# Fitting a helical minibinder to a bacterial acylphosphatase

The surface covered by this binder consisted of a glycine-rich loop of a bacterial acylphosphatase, the strand and helix flanking it, and a second loop bearing prolines and a tryptophan. Every structure and binding outcome described here was computed, and none was measured.

Target sequence: MGRGQDNGTSRGNEPNGNDWQWLGDAMRVEVTLTGRVQGVGFRGFAQRHAMSLGLRGWVRNRYDGAVEVVAEGERYKLERFIALLREGPPWARVDDVEVRWSEYRGEFASFGVRG

Starting binder, 73 residues: PPPPFEEYSREVKAELDRIANGTYPIAGDPSLPPELRRRANRILANLPAMTPDEIRARYAALVRDVEAFRRRQ

This is the structural model for those sequences.
């Protein structure tokens, strides 16, 4: 459990360097967002919310106009993150959200913005 | 009220995108004083209700104050 959020606590609870190891349900998700999603602050929006939820991964603008997100972390937090992405920042209009779930890989140390 | 976002020029949209992407990290930075984070959140919450000139001015002031705080650390 973790908290600061990383758990200085009694053992049985939750998070810290490997915040996911003791929850047992860490996952990976790849999300593709289409609509008016570029040029509206989406990358900053995604990064801020991912960091707030303790998720790791990245967000980028694709050349075809989509926003692509890859994230890893606790399944429950990923579900909340996807709901936030469907809403988007104020000027966004999210027309479609494609979600692909897969096994946690431990690939990322932080949540970054790529190109 | 400001015009619909779609009516802004490409150059204005790009500027607003940069401002929003720069403001979100400030709003979420626990190392910054709460007052600076609250100012960032107010910009973000009011983006649709402000003109580009108003947004630019508030962001410039926020960035200046964040930089001043960091220099004193």
């Amino acid at each position: 459990m973790g908290r600061g959020q990383d758990n200085g606590t009694s053992r049985g609870n939750e998070p810290n360097g490997n915040d996911w190891q003791w929850l047992g349900d860490a996952m990976r998700v790849e999300v593709t967002l289409t609509g008016r999603v570029q040029g509206v602050g989406f990358r900053g929006f995604a990064q801020r919310h991912a960091m707030s939820l303790g998720l790791r991964g990245w967000v980028r603008n694709r050349y075809d106009g989509a926003v692509e997100v890859v994230a890893e972390g606790e399944r429950y937090k990923l579900e909340r993150f996807i709901a936030l992405l469907r809403e988007g920042p104020p000027w966004a209009r999210v027309d479609d959200v494609e979600v692909r779930w897969s096994e946690y890989r431990g690939e990322f140390a932080s949540f970054g913005v790529r190109g | 009220p400001p015009p619909p976002f779609e009516e802004y020029s490409r150059e204005v949209k790009a500027e607003l995108d940069r401002i929003a992407n720069g403001t979100y990290p400030i709003a979420g930075d626990p190392s910054l004083p709460p007052e600076l984070r609250r100012r960032a959140n107010r910009i973000l919450a009011n983006l649709p209700a402000m003109t580009p000139d108003e947004i630019r001015a508030r962001y410039a002031a926020l960035v200046r104050d964040v930089e001043a705080f960091r220099r004193r650390q």

Binder residues Phe5, Leu16, Leu47 and Ile55 gathered around target Trp91. Binder Asp17 and Asn21 hydrogen-bonded to the backbone between target Val40 and Gly44, while binder Tyr24 lay against the target helix. Each mutant was made from, and compared with, the best design so far, called the baseline.

## The tryptophan loop and its surroundings

Pro48→Lys, in binder helix 2, gave a large predicted gain. Proline had rested against target Pro90; lysine kept that contact and added a hydrogen bond to its backbone. A long side chain ending in a donor plausibly suited the exposed carbonyl there. Packing also shifted: binder Tyr24 and Leu47 reached target Pro89 and Pro90, respectively, while binder Phe5 left target Arg36 and binder Tyr24 left target Arg48. This mutant became the baseline.

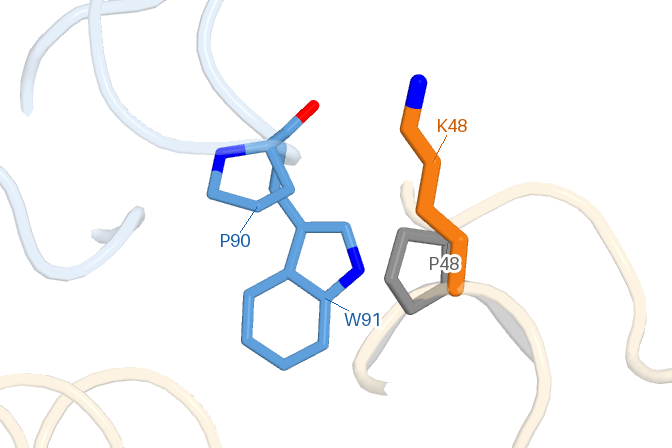
Pro48→Lys beside target Pro90 and Trp91, with the old side chain gray, the new one orange and target residues blue. Only one of the repeated predictions is pictured each time, with dashes for its possible hydrogen bonds; a bond that most other predictions lack is treated as absent in the text.

Asp17→Lys and Ala27→Asn in helix 1, with Leu47→Glu in helix 2, were expected to hurt greatly. No reliable binding arrangement emerged. Binder Asp17 had bonded to the backbone of target Val40 and Gly41, Leu47 had covered target Pro90 and Trp91, and Ala27 had only grazed target Arg48. Reversing a charge at the backbone site or placing one against the rings could each have been responsible.

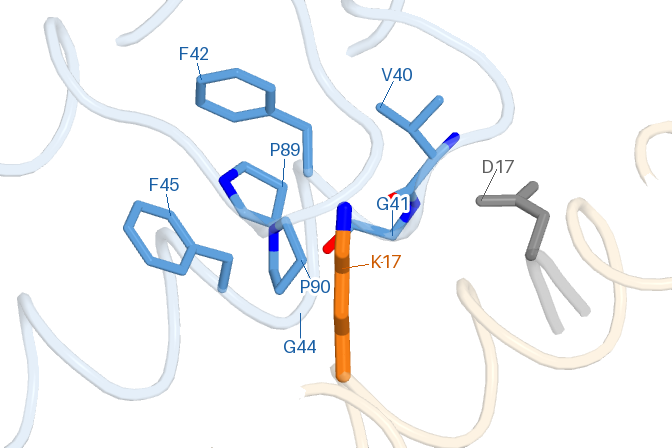
Asp17→Lys, overlaid on the baseline pose, near target Val40, Gly41 and Phe42.

The helix 1 mutant Leu16→Phe was far inferior by the score. Both side chains contacted target Trp91, but with phenylalanine present, binder Ile55 lost contact with that ring. The bulkier residue may have crowded the cluster, and added packing by binder Phe5, Tyr24 and Lys48 did not compensate.

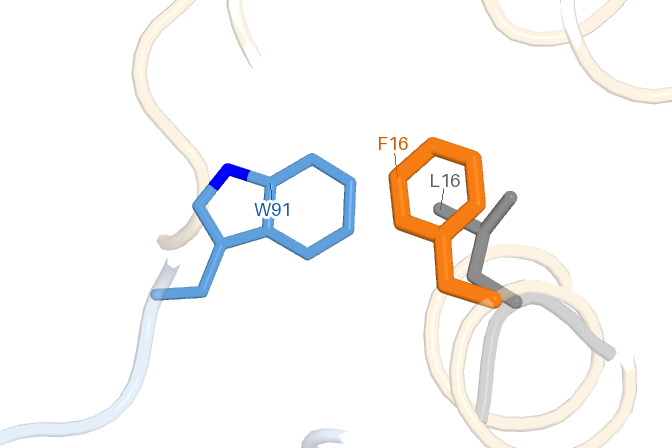
Leu16→Phe beside target Trp91.

Ala20→Asn and Pro25→Trp, both in helix 1, produced a large predicted loss. Asparagine, like alanine, only brushed target Gly41 and Trp91, while tryptophan turned a marginal contact with target Gln47 into a hydrogen bond. Packing increased elsewhere too, so the contacts did not explain the loss.

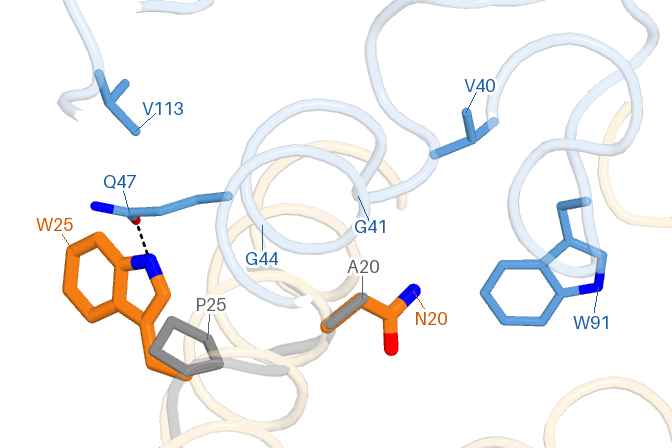
Ala20→Asn and Pro25→Trp near target Gly41, Gln47 and Trp91.

Phe5→Tyr, in the binder's opening loop, left predicted binding essentially unchanged. The ring stayed against target Val40 and Trp91, and tyrosine also reached target Arg36 and hydrogen-bonded to the backbone of target Gly39. Binder Lys48 meanwhile lost its hydrogen bond, possibly offsetting these additions. The baseline kept phenylalanine.

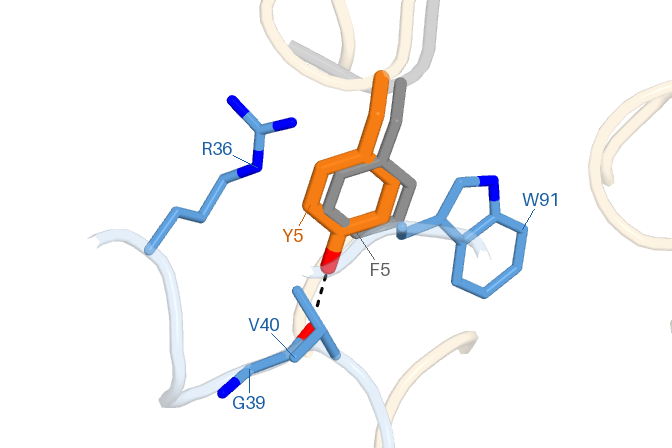
Phe5→Tyr among target Arg36, Gly39, Val40 and Trp91.

A mutant combining Phe5→His, Ala27→Met and Leu47→Phe was predicted to bind much more weakly, and could not be placed with confidence. Binder Phe5 and Leu47 had both flanked target Trp91. A more polar ring at one position and a bulkier side chain at the other may have disrupted that fit, although methionine at the rim could also have contributed.

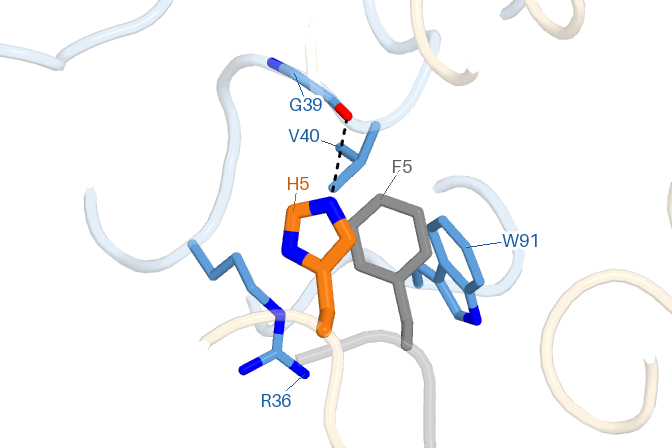
Phe5→His with target Arg36, Gly39, Val40 and Trp91.

Phe5→Leu, Tyr24→Leu and Lys48→Tyr together brought a large predicted loss. The binder's placement became uncertain. In the baseline, Tyr24 on helix 1 had spread across target Gly44, Phe45 and Pro89. Leucines offered less flat surface than the rings they replaced, and tyrosine lacked lysine's flexible reach toward target Pro90, but these possible costs could not be separated.

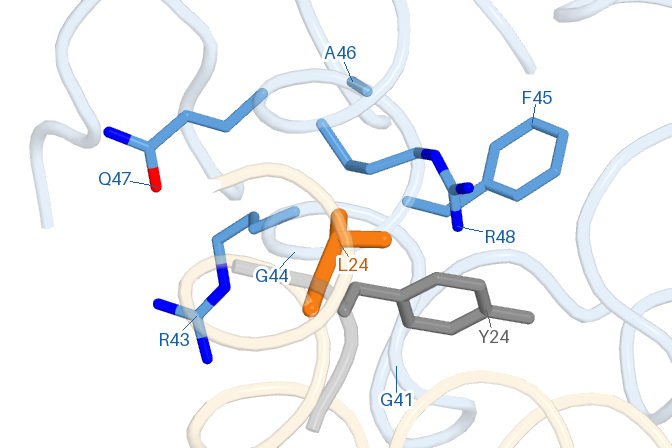
Tyr24→Leu, overlaid on the baseline pose, near target Gly44, Phe45 and Arg48.

## The glycine-rich backbone and the neighbouring rings

Ala20→Phe with Asn21→Asp, in helix 1, was expected to hurt severely. No dependable complex was obtained. Binder Ala20 had sat near target Gly41 and Trp91, perhaps with little room for a ring. Binder Asn21 had lain against target Gly41 and bonded to the backbone of target Gly44; aspartate preserved its shape but replaced a neutral amide with a charge.

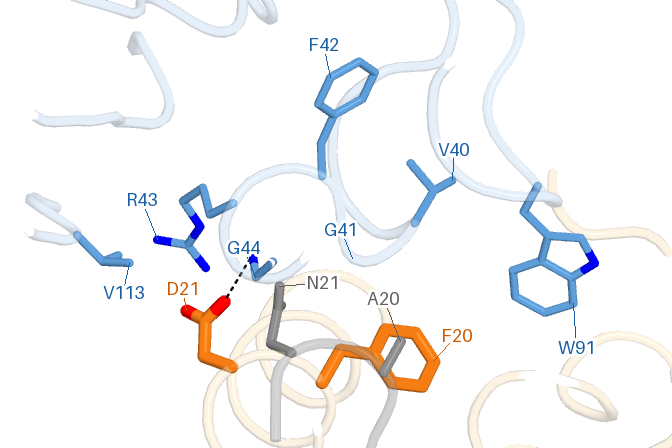
Ala20→Phe and Asn21→Asp near target Gly41, Gly44 and Trp91.

Asn21→Leu paired with Leu47→Asn was far inferior by the score, with no convincing fit to the target. The exchange removed hydrogen-bonding ability beside target Gly44 and put a polar amide where leucine had covered target Pro90 and Trp91. Either site may have been left with unsuitable chemistry.

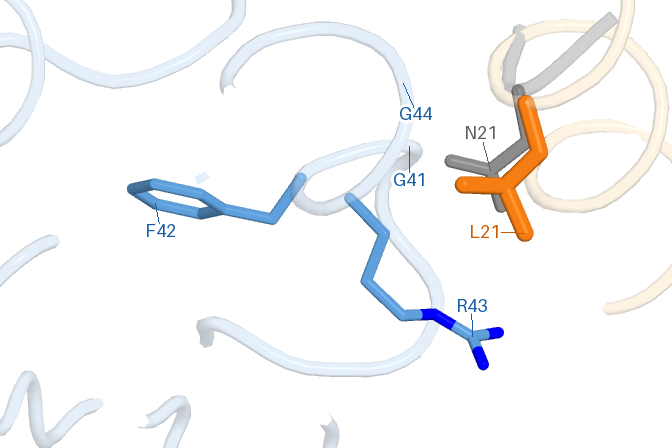
Asn21→Leu, overlaid on the baseline pose, beside target Gly41 through Gly44.

Leu16→Met gave a predicted loss. Methionine still touched target Trp91, and the contacts offered no clear cause. Taken with the phenylalanine mutant, the result suggested that compact, branched leucine fitted better than either a flexible chain or a larger ring.

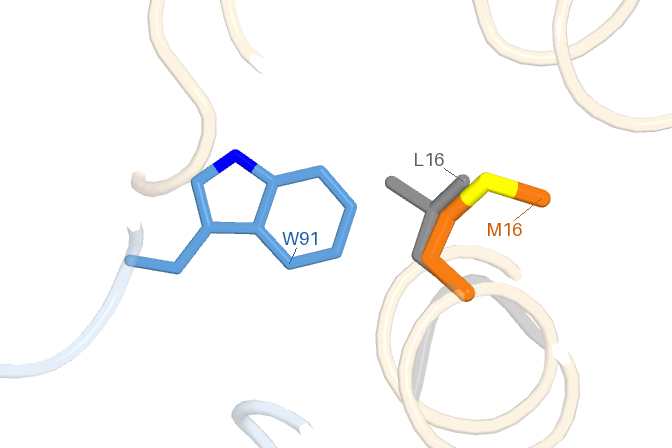
Leu16→Met beside target Trp91.

With Asn21→Asp and the helix 2 changes Asn41→Glu and Leu47→Val, the design was predicted to bind far more weakly. Binder Asp21 traded asparagine's contacts with target Gly41 and Gly44 for a salt bridge to target Arg43. Binder Glu41 formed a salt bridge to target Arg48 in place of a hydrogen bond. Valine retained leucine's partners, while binder Tyr24 moved from target Pro89 to Arg48. New charge pairs were evidently not enough to carry this combination.

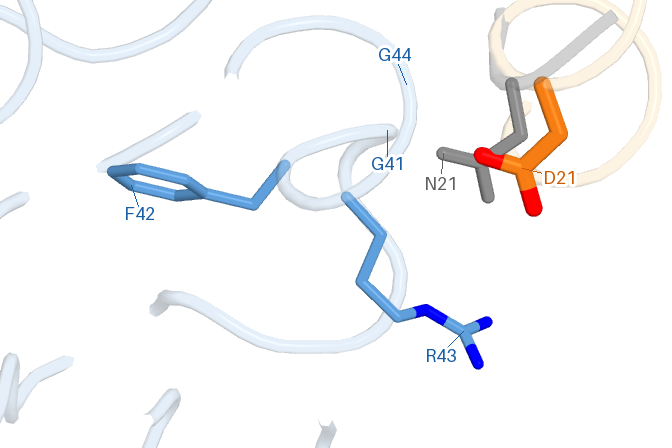
Asn21→Asp with target Gly41, Phe42, Arg43 and Gly44.

Lys48→Asp alone was expected to hurt greatly. Aspartate lost both the packing and the hydrogen bond at target Pro90 and merely skimmed target Trp91. The binder shifted, and its Leu47 also left target Pro90. A short carboxylate, unable to donate a hydrogen bond to a carbonyl, seemed poorly matched to this loop.

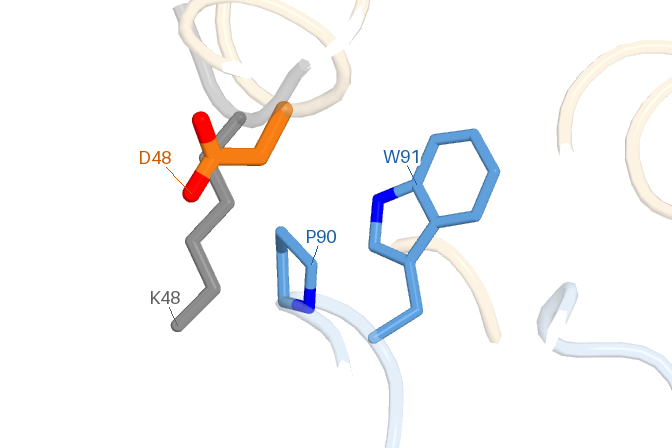
Lys48→Asp beside target Pro90 and Trp91.

Asn21→Ser brought a large predicted loss. Serine scarcely reached target Gly41 and Gly44, and the backbone hydrogen bond disappeared. Extra packing by binder Glu6 and Tyr24 did not make up the difference. This single change suggested that the site needed asparagine's length as well as its polarity.

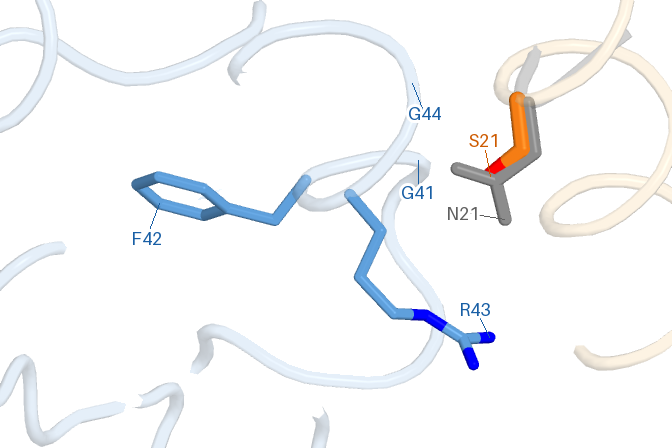
Asn21→Ser beside target Gly41 through Gly44.

The mutant carrying Glu6→Met and Asp17→Asn was far inferior by the score, and its position on the target was unresolved. Binder Glu6, in the opening loop, had made only glancing contact with target Arg36, whereas binder Asp17 had nestled against target Gly39 and bonded to the next two residues. Consecutive backbone NH groups often favor an anion, so neutralizing the aspartate was a plausible cause, though it was not tested alone.

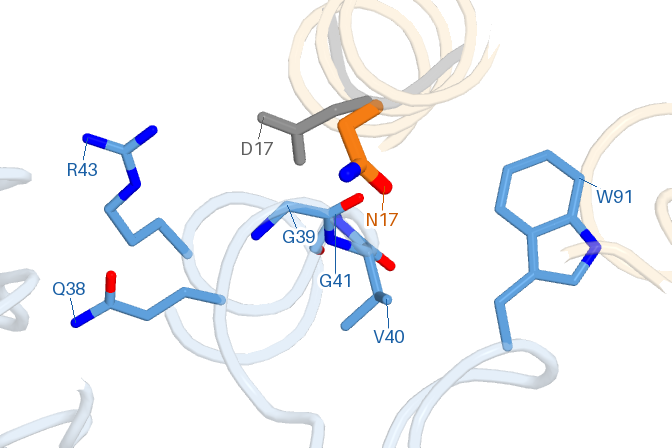
Asp17→Asn, overlaid on the baseline pose, near target Gly39, Val40, Gly41 and Arg43.

Ala14→Arg, Asn21→Asp and Leu47→Pro together were expected to hurt severely. No trustworthy model of the complex resulted. Binder Ala14, in helix 1, had no consistent target partner. Aspartate again replaced the amide facing target Gly44, and proline could have distorted helix 2 where it met target Pro90 and Trp91.

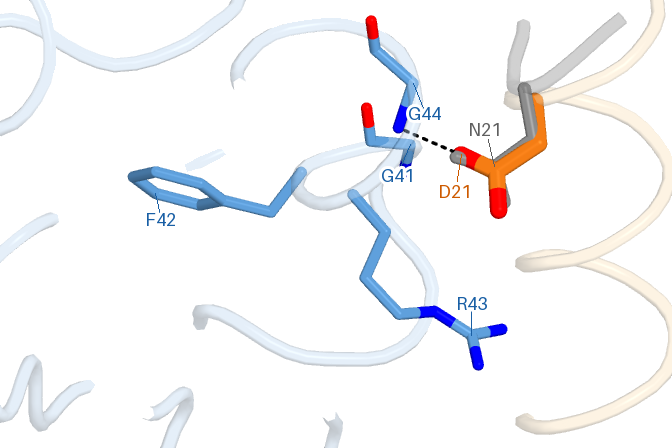
Asn21→Asp near target Gly41, Arg43 and Gly44.

## The target helix and the rim

Gly22→Ala in helix 1, with Asn41→Asp in helix 2, gave a mutant predicted to bind more tightly. Aspartate converted the hydrogen bond with target Arg48 into a salt bridge, and binder Tyr24 regained its packing against that arginine. Binder position 22 made no lasting target contact before or after, but alanine may have steadied the helix. Either change could have supplied the gain, and both entered the baseline.

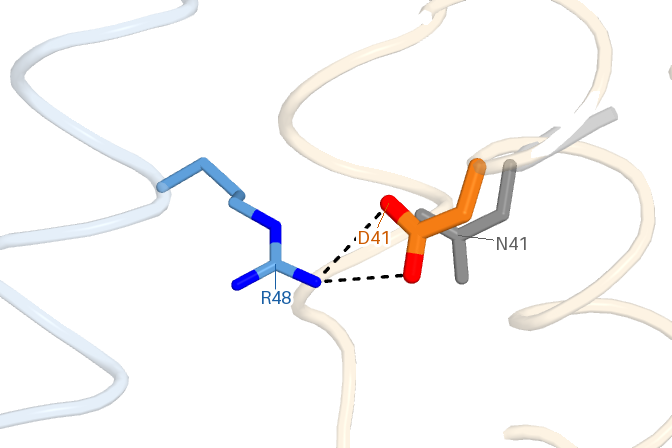
Asn41→Asp beside target Arg48.

The combination of Pro25→Ala, Arg38→Glu and Glu54→Gln, one in each binder helix, was superior by the score. Proline had only grazed target Gln47, and none of the new residues consistently touched the target, so direct contacts did not explain the gain. A more regular helix 1, or a more negative binder facing an arginine-rich site, might have helped. All three changes were kept.

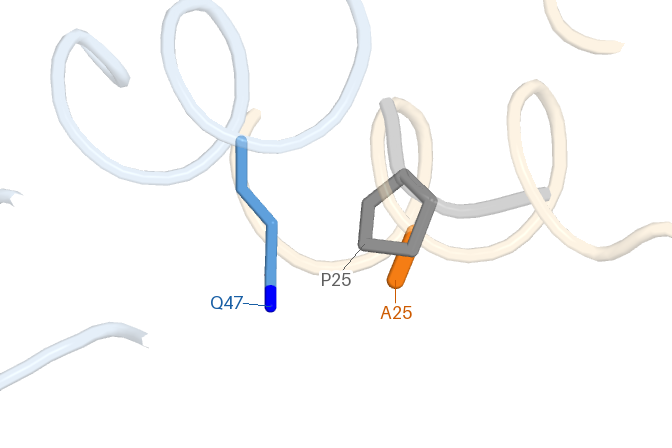
Pro25→Ala near target Gln47.

## The whole interface

That last mutant was the best design overall, predicted to bind far more tightly than the starting binder. It carried Gly22→Ala, Pro25→Ala, Arg38→Glu, Asn41→Asp, Pro48→Lys and Glu54→Gln.

Final binder: PPPPFEEYSREVKAELDRIANATYAIAGDPSLPPELRERADRILANLKAMTPDQIRARYAALVRDVEAFRRRQ

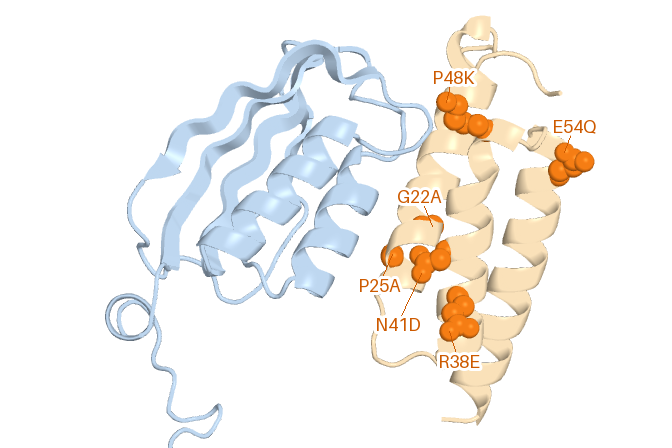
The final complex, with the target pale blue, the binder pale orange and side chains differing from the start as orange spheres.

The predictions favored a hydrophobic cluster of binder Phe5, Leu16, Leu47 and Ile55 around target Trp91, with tyrosine tolerated at position 5. Along the glycine-rich backbone, they favored a carboxylate at binder position 17 and a neutral amide at 21. Binder Tyr24 supplied a flat ring against the target helix, and Asp41 a charge partner for target Arg48. Lysine was preferred at binder position 48, where its long chain still lay against target Pro90 in the final model, although the hydrogen bond was absent.

The clearest things to avoid were phenylalanine or methionine at binder position 16, serine at 21 and aspartate at 48. Combined changes also cautioned, less directly, against replacing binder Asp17 or Leu47 and against enlarging Ala20. Overall, the predictions favored preserving the central fit and refining the residues around it.